The starting design is a helical minibinder of 88 residues, and modelling cannot say with confidence how it sits on its target, a Fis family transcriptional regulator from Burkholderiaceae. Every structure and every effect on binding described here comes from computation, not experiment.

Target sequence: MLLPLPVARGRALSLENHLALATVRAGHGNPDQLCRLLQVVYLAFYLREETAAGAEIDPYRRAEAALDACIRRVKHHTPCLMLDLELAAVERVVVLHDQQLAGTSKHRYAQAWERLQRFIASQQRSPIPAIATGQ

Starting binder sequence: NPLKLLKKLEKKLIKKLRKKLKKEFENGFDDEFIKEFVDELKMEMYILYKAMVDENDDDEDLIKDLDKQHDEFQDVVEKEVKEYKKKR

The predicted pose of the binder on its target:
Amino acid sequence: MLLPLPVARGRALSLENHLALATVRAGHGNPDQLCRLLQVVYLAFYLREETAAGAEIDPYRRAEAALDACIRRVKHHTPCLMLDLELAAVERVVVLHDQQLAGTSKHRYAQAWERLQRFIASQQRSPIPAIATGQ
Amino acid sequence: NPLKLLKKLEKKLIKKLRKKLKKEFENGFDDEFIKEFVDELKMEMYILYKAMVDENDDDEDLIKDLDKQHDEFQDVVEKEVKEYKKKR
């Protein structure tokens, strides 16, 4: 029997994620918030099967693209600002992740974290599958 | 030069790591706090590495150099943490 993620732990994670998003939305973002948000996007992707609402891959692709675009702007010495459409894409995944945190087990969350760490150690550019162009 | 910039940023992150490890040794905090800091530091470096590879995706030789430098960074981080753990 798998123990659920403790409610207090899930709430603390959710608060940290939403605070990072709010900081970027307010124009006070720095690379630390972008790192946290990209981490959330990848964890949410690994946990996408925890909820029916989160099963589609496209929201994770859009959120990753939004964060990549913002990161490119920061690298060129522009402020850490996200466009409204980029913020909406990231917020959707943060909200999906809240649902995942409420329903996941300690074990499944730990597995998602381990997958993220293995991915970071790899030479791969994204854990999220590209859109297959069949034709 | 992207490779020189990556090396400079890696040096900054390793310096940050060393400061954190010294502070945790003095305060006696457990391995969980160190692991969380190391995981966040690795994510920060990954993002910088990814941005450089993505911006230079047509330069295969540069990408090989960036990949190699990223692997070396991972090894350095592991070595620093192991040295800290030996002192405890």

Each design mutates the incumbent, meaning the best binder so far.

Problem: Is the Lys50Met design worth synthesizing if the goal is tighter binding?

Solution: No, it is predicted to bind worse. The mutation replaces a positive charge on the binder's second helix with a flexible, nonpolar side chain. Neither version has a reliable pose, so contacts cannot explain the loss.

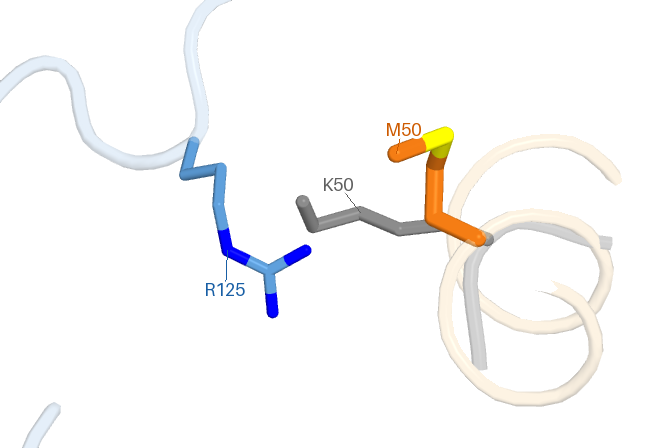
Lys50Met near target Arg125, with the old binder laid onto the new pose, the old side chain in gray, the new in orange and target residues in blue. Here and below, any dashes link polar atoms that lie close in one sampled model; the text counts only contacts that most of the models share.

Problem: Does Val53Asp give the binder better affinity than the incumbent has?

Solution: No, its computed affinity is poorer. A small hydrophobic residue on the second helix becomes an acid. Aspartate generally suits helices poorly, but with the placement still uncertain, the cause remains open.

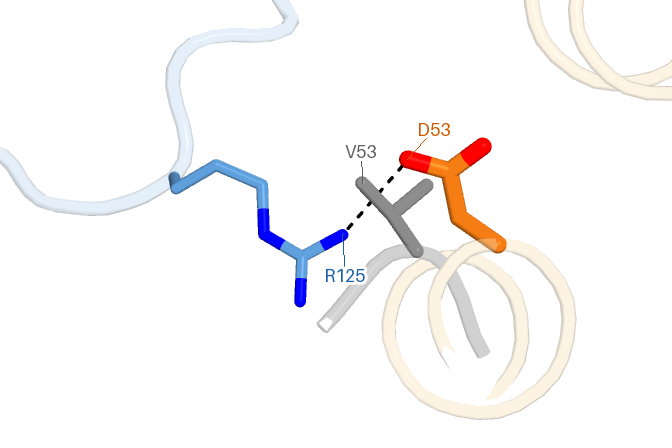
Val53Asp, shown with target Arg125.

Problem: Would Glu44Leu/Lys50Glu hurt how the binder sticks to the target?

Solution: Yes, it is predicted to hurt. The second helix loses an acid at position 44 and reverses its charge at position 50. There is no trustworthy pose to interpret, and neither mutation can be blamed alone.

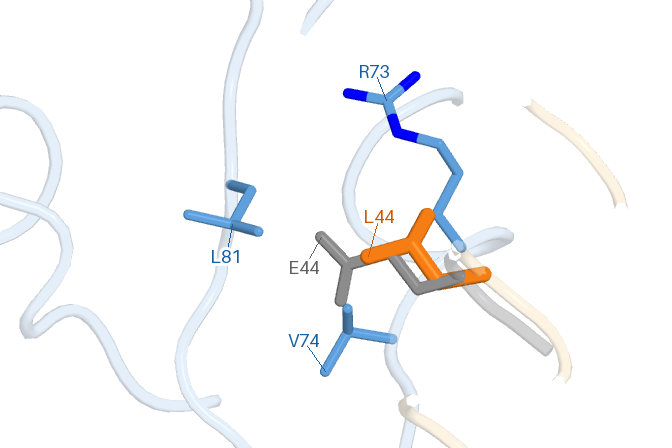
Glu44Leu with target Arg73, Val74 and Leu81, the old binder laid onto the new pose.

Problem: Would Met43Leu be likely to compromise the binder's hold on the target?

Solution: Yes, the modelled hold weakens. Leucine keeps this second-helix position hydrophobic but is shorter and branched. The pose remains unresolved and offers no explanation. The starting design is still the incumbent.

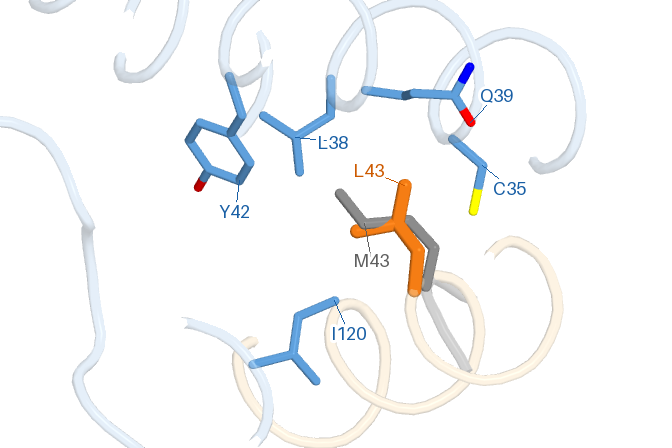
Met43Leu among target Cys35, Leu38, Gln39, Tyr42 and Ile120.

Problem: For tighter binding, is Tyr46Phe worth making?

Solution: Yes, it is predicted to bind better and becomes the incumbent. The binder now has a credible pose, with Phe46 on its second helix resting against target Tyr42, Phe119 and Ile120. Removing the hydroxyl plausibly lets the ring enter this hydrophobic patch without burying a polar group.

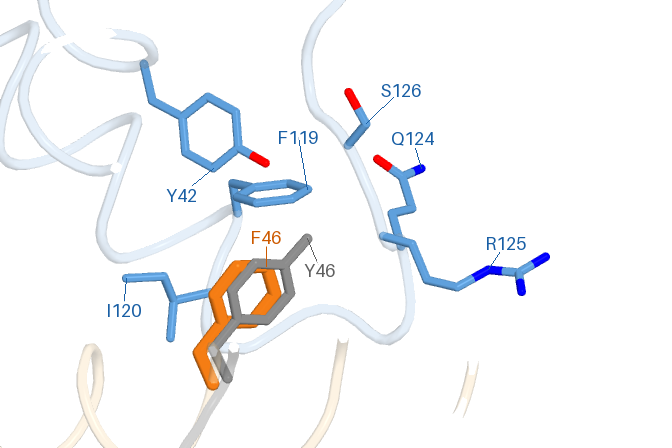
Tyr46Phe with target Tyr42, Phe119, Ile120, Gln124, Arg125 and Ser126.

Problem: Does Gln74Phe improve on the incumbent's affinity?

Solution: Yes, predicted affinity rises, and the mutation is kept. On the binder's third helix, Gln74 only grazes target Ile120 and Ala121, whereas Phe74 lies against them. An aromatic ring probably covers these nonpolar side chains better than an amide can.

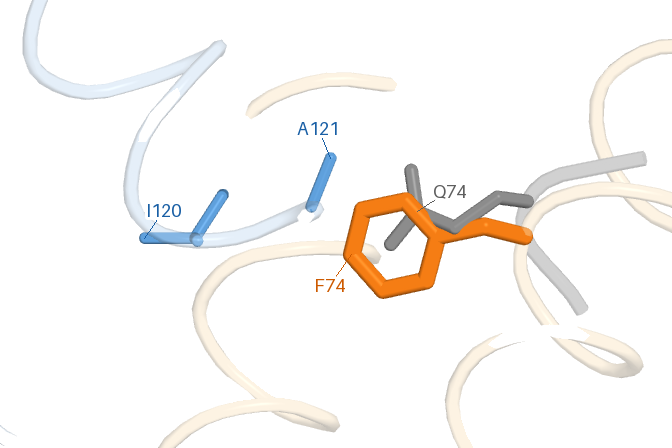
Gln74Phe beside target Ile120 and Ala121.

Problem: Would Asp39Gly/Met43Phe make the binder stick less well?

Solution: No, the pair is expected to help, and both mutations carry forward. Binder Phe43 keeps methionine's contacts with target Cys35, Leu38, Gln39 and Tyr42 and also reaches Leu116 and Ile120, suggesting a better-filled pocket. One helical turn away, binder Asp39 hydrogen-bonds to target Trp113 and leans on it and Gln117, while glycine merely brushes that area.

Elsewhere, binder Glu36 gains a salt bridge to target Arg9, and binder Lys50 meets target Arg125. The ring is an appealing explanation, but this design does not separate the mutations.

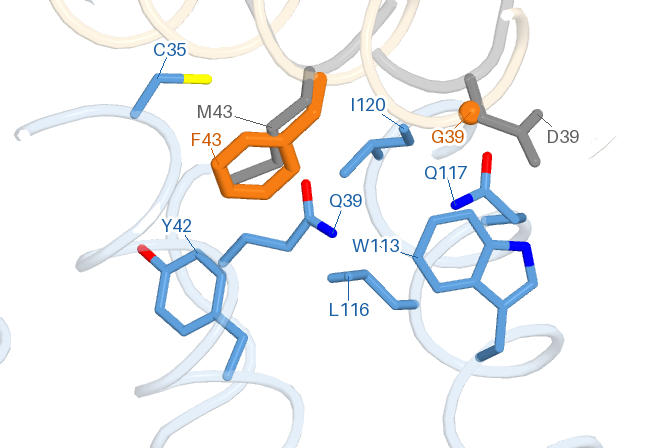
Asp39Gly/Met43Phe with target Cys35, Gln39, Tyr42, Trp113, Leu116, Gln117 and Ile120.

Problem: Is Glu40Asp/Ile47Val likely to loosen the binder's hold?

Solution: Unlikely; the computed hold tightens, making this the new incumbent. Both second-helix side chains shrink by a carbon. Binder position 40 trades a salt bridge with target Arg36 for a hydrogen bond to target Gln39. Binder Val47 stays against target Cys35 and Ile71 but no longer reaches Leu38, and binder Met52 gains contact with target Lys75. The shorter pair may let the helix seat more comfortably, though the contacts give no clear reason.

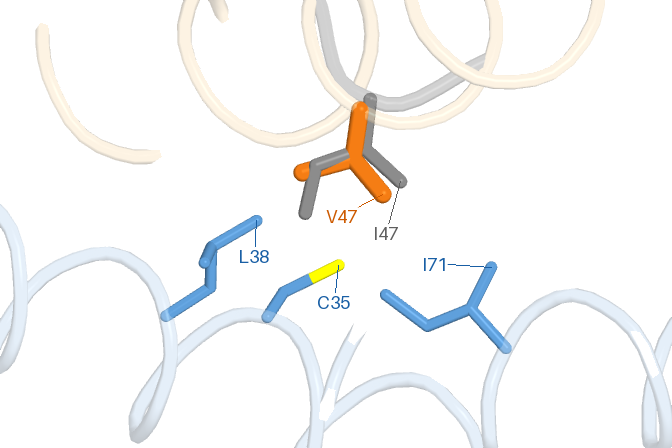
Ile47Val with target Cys35, Leu38 and Ile71.

Problem: Does Gly39Asn merit synthesis as a route to tighter binding?

Solution: No, predicted binding is worse, so glycine stays. Binder Asn39 settles against target Gln117 but drops glycine's light contacts with target Trp113 and Ile120. Binder Asp40 also loses its hydrogen bond to target Gln39, and binder Met52 leaves target Lys75. A side chain here may nudge the helix out of position.

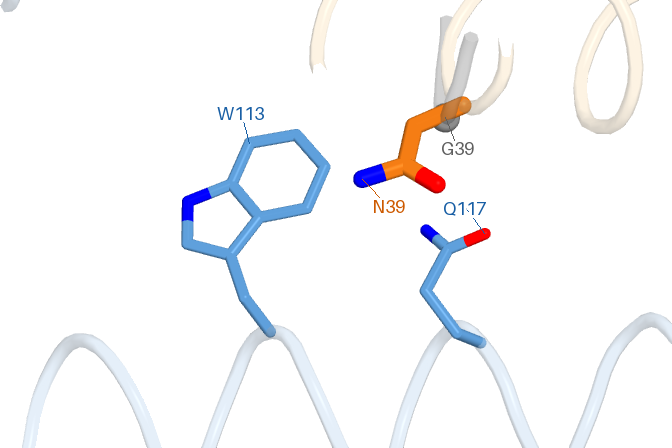
Gly39Asn beside target Trp113 and Gln117.

Problem: Does Ala51Pro/Phe74Tyr offer higher affinity than the incumbent?

Solution: No, modelled affinity falls, and the pair is dropped. Binder Tyr74 retains the contacts with target Ile120 and Ala121 and adds a hydrogen bond to the Ile120 backbone. Binder Pro51, however, scarcely reaches target Lys75, where alanine sits snugly. Binder Met52 also loses that lysine, and binder Tyr49 loses its packing and hydrogen bond with target Gln123. Proline may distort the second helix, but its effect is not isolated.

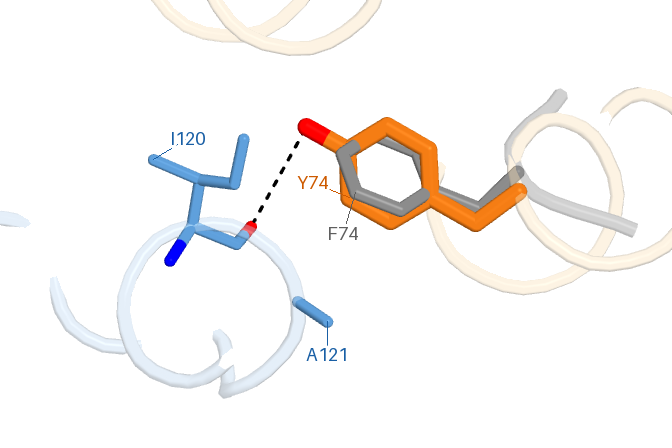
Phe74Tyr beside target Ile120 and Ala121.

Problem: Would Glu44Pro/Phe74Trp harm the binder's attachment?

Solution: Yes, harm is predicted, and the incumbent stands. Proline removes binder Glu44 from beside the like-charged target Asp32 and only skims target Cys35. Binder Trp74 covers target Ile120 and Ala121, as phenylalanine already does. A mid-helix proline could cost more than the charge relief gains, or the larger ring could fit less well.

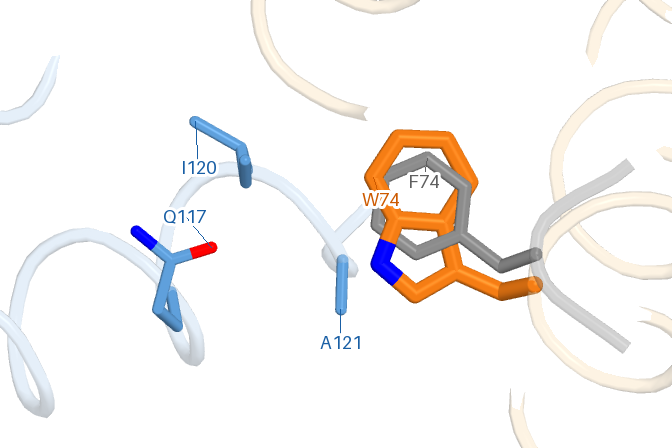
Phe74Trp with target Gln117, Ile120 and Ala121.

Problem: Would Phe43Trp/Phe74Tyr compromise the binder's grip?

Solution: Yes, the predicted grip is far weaker, and neither mutation is kept. Both rings retain their neighbors and add hydrogen bonds to the target backbone, Trp43 at Cys35 and Tyr74 at Ile120. Yet binder Lys50 loses its salt bridge to target Glu64 and its hydrogen bond to the target Arg125 backbone, while binder His70 loses its bond to the target Ile120 backbone. The extra bulk may shift the binder enough to outweigh the new bonds.

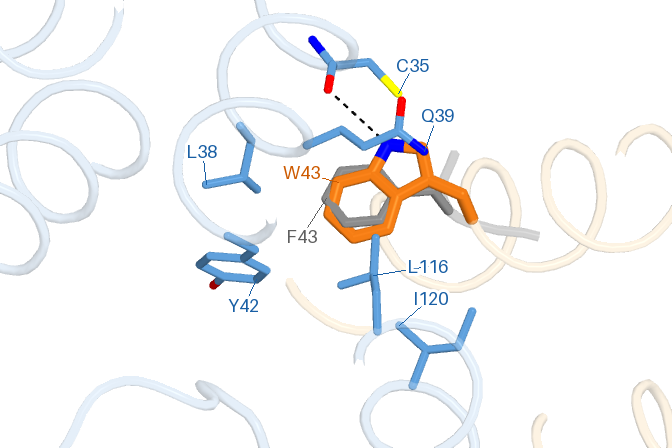
Phe43Trp among target Cys35, Leu38, Gln39, Tyr42, Leu116 and Ile120.

Problem: Is Gly39Tyr/Val47Tyr worth synthesizing for a tighter complex?

Solution: No, it is predicted to bind far worse and is set aside. Binder Tyr39 lies on target Trp113 and Gln117, and binder Tyr47 adds target Leu34 to valine's contacts. Farther along, binder Lys50 gains target Leu38, but binder Tyr49 stops nestling against target Gln123, and binder Ala51 and Met52 part from target Lys75. Large rings at these small positions may lever that end of the helix away.

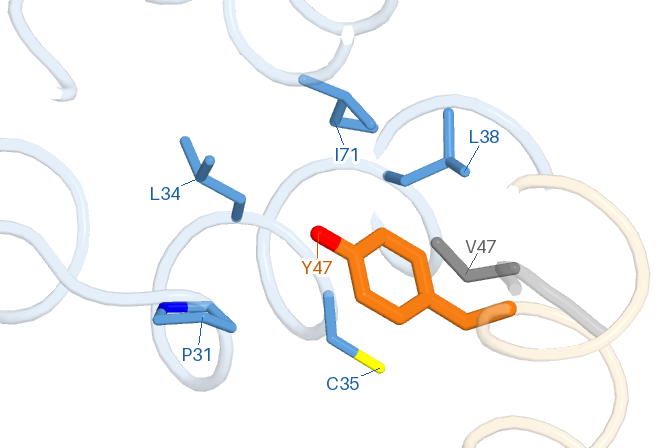
Val47Tyr with target Pro31, Leu34, Cys35, Leu38 and Ile71.

Problem: Does Asp54Ser raise affinity above the incumbent's?

Solution: No, computed affinity is about equal, so aspartate remains. On the binder's second helix, Asp54 forms a salt bridge with target Arg125 but also sits near target Asp68. Serine makes no lasting contact, so the lost attraction and the relieved repulsion may roughly cancel.

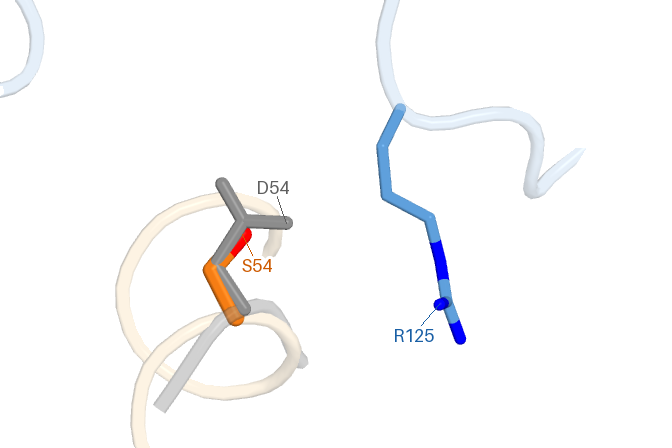
Asp54Ser, shown with target Arg125.

Problem: Would Tyr49Trp/Met52Asn hurt the binder's ability to stick?

Solution: No, it is predicted to help, and this design takes over as incumbent. Binder Trp49 gives up tyrosine's hydrogen bond to the target Gln123 backbone but spreads across the target loop of Gln123, Gln124 and Arg125. Binder Asn52 replaces methionine's packing against target Lys75 with a hydrogen bond, and binder Glu55 comes to rest on target His76. Broader loop coverage and a polar partner for the lysine could each contribute.

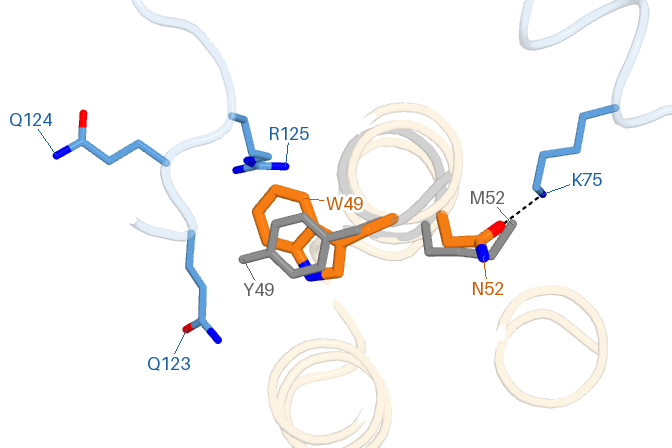
Tyr49Trp/Met52Asn with target Lys75, Gln123, Gln124 and Arg125.

Problem: Is Glu36His/Arg88Lys likely to weaken the hold on the target?

Solution: Unlikely; the modelled hold stays about the same, and the incumbent is retained. Binder position 36, on the second helix, exchanges a salt bridge with target Arg9 for contact with target Trp113, apparently an even trade. Binder position 88, at the chain's end, has no steady target partner in either form.

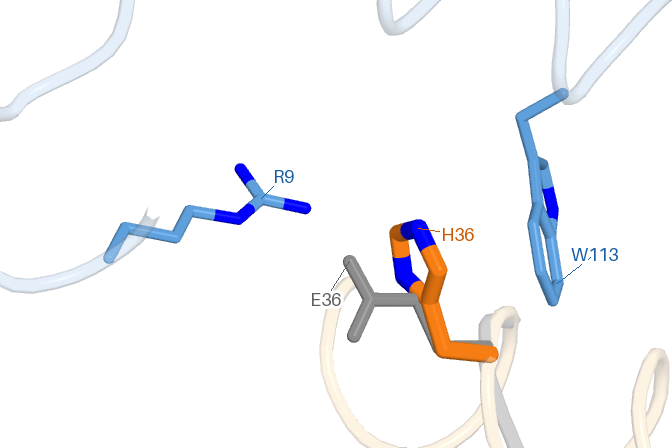
Glu36His with target Arg9 and Trp113.

The best design overall carries Asp39Gly/Glu40Asp/Met43Phe/Tyr46Phe/Ile47Val/Tyr49Trp/Met52Asn/Gln74Phe. It is predicted to bind far better than the start, through a confidently modelled interface.

Final binder sequence: NPLKLLKKLEKKLIKKLRKKLKKEFENGFDDEFIKEFVGDLKFEMFVLWKANVDENDDDEDLIKDLDKQHDEFFDVVEKEVKEYKKKR

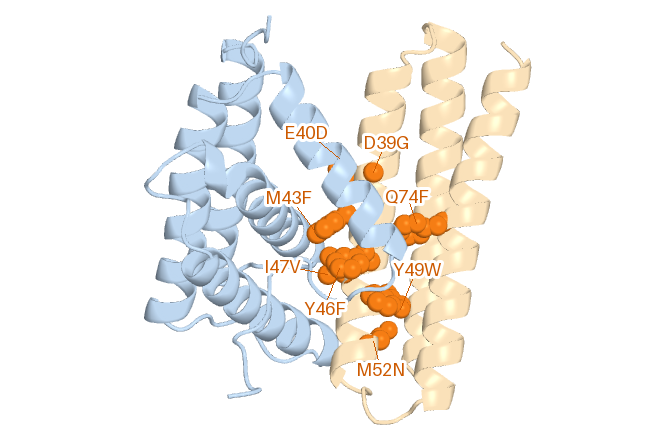
The whole final complex, with the target pale blue, the binder pale orange and side chains that differ from the start as orange spheres.

For this target, the predictions favor an aromatic core presented by the binder's second and third helices. Binder Phe43, Phe46 and Phe74 gather around target Ile120, with the first two also meeting target Tyr42. Single mutations support phenylalanine at 46 and 74. Paired mutations support phenylalanine at 43, compact valine at 47, and broad tryptophan at 49 against the target loop.

Around that core, the favored design has glycine at 39 and short hydrogen-bonding side chains at 40 and 52, facing target Gln39 and Lys75. It keeps binder Lys50 paired with target Glu64 and Asp68, while positions 36 and 54 tolerate the alternatives tried. The predictions discourage asparagine at 39 and, on the evidence of paired mutations only, prolines in the second helix, tyrosines at 39 and 47, and side chains larger than phenylalanine at 43 and 74. They also caution against gaining a local contact at the expense of those along the rest of the interface.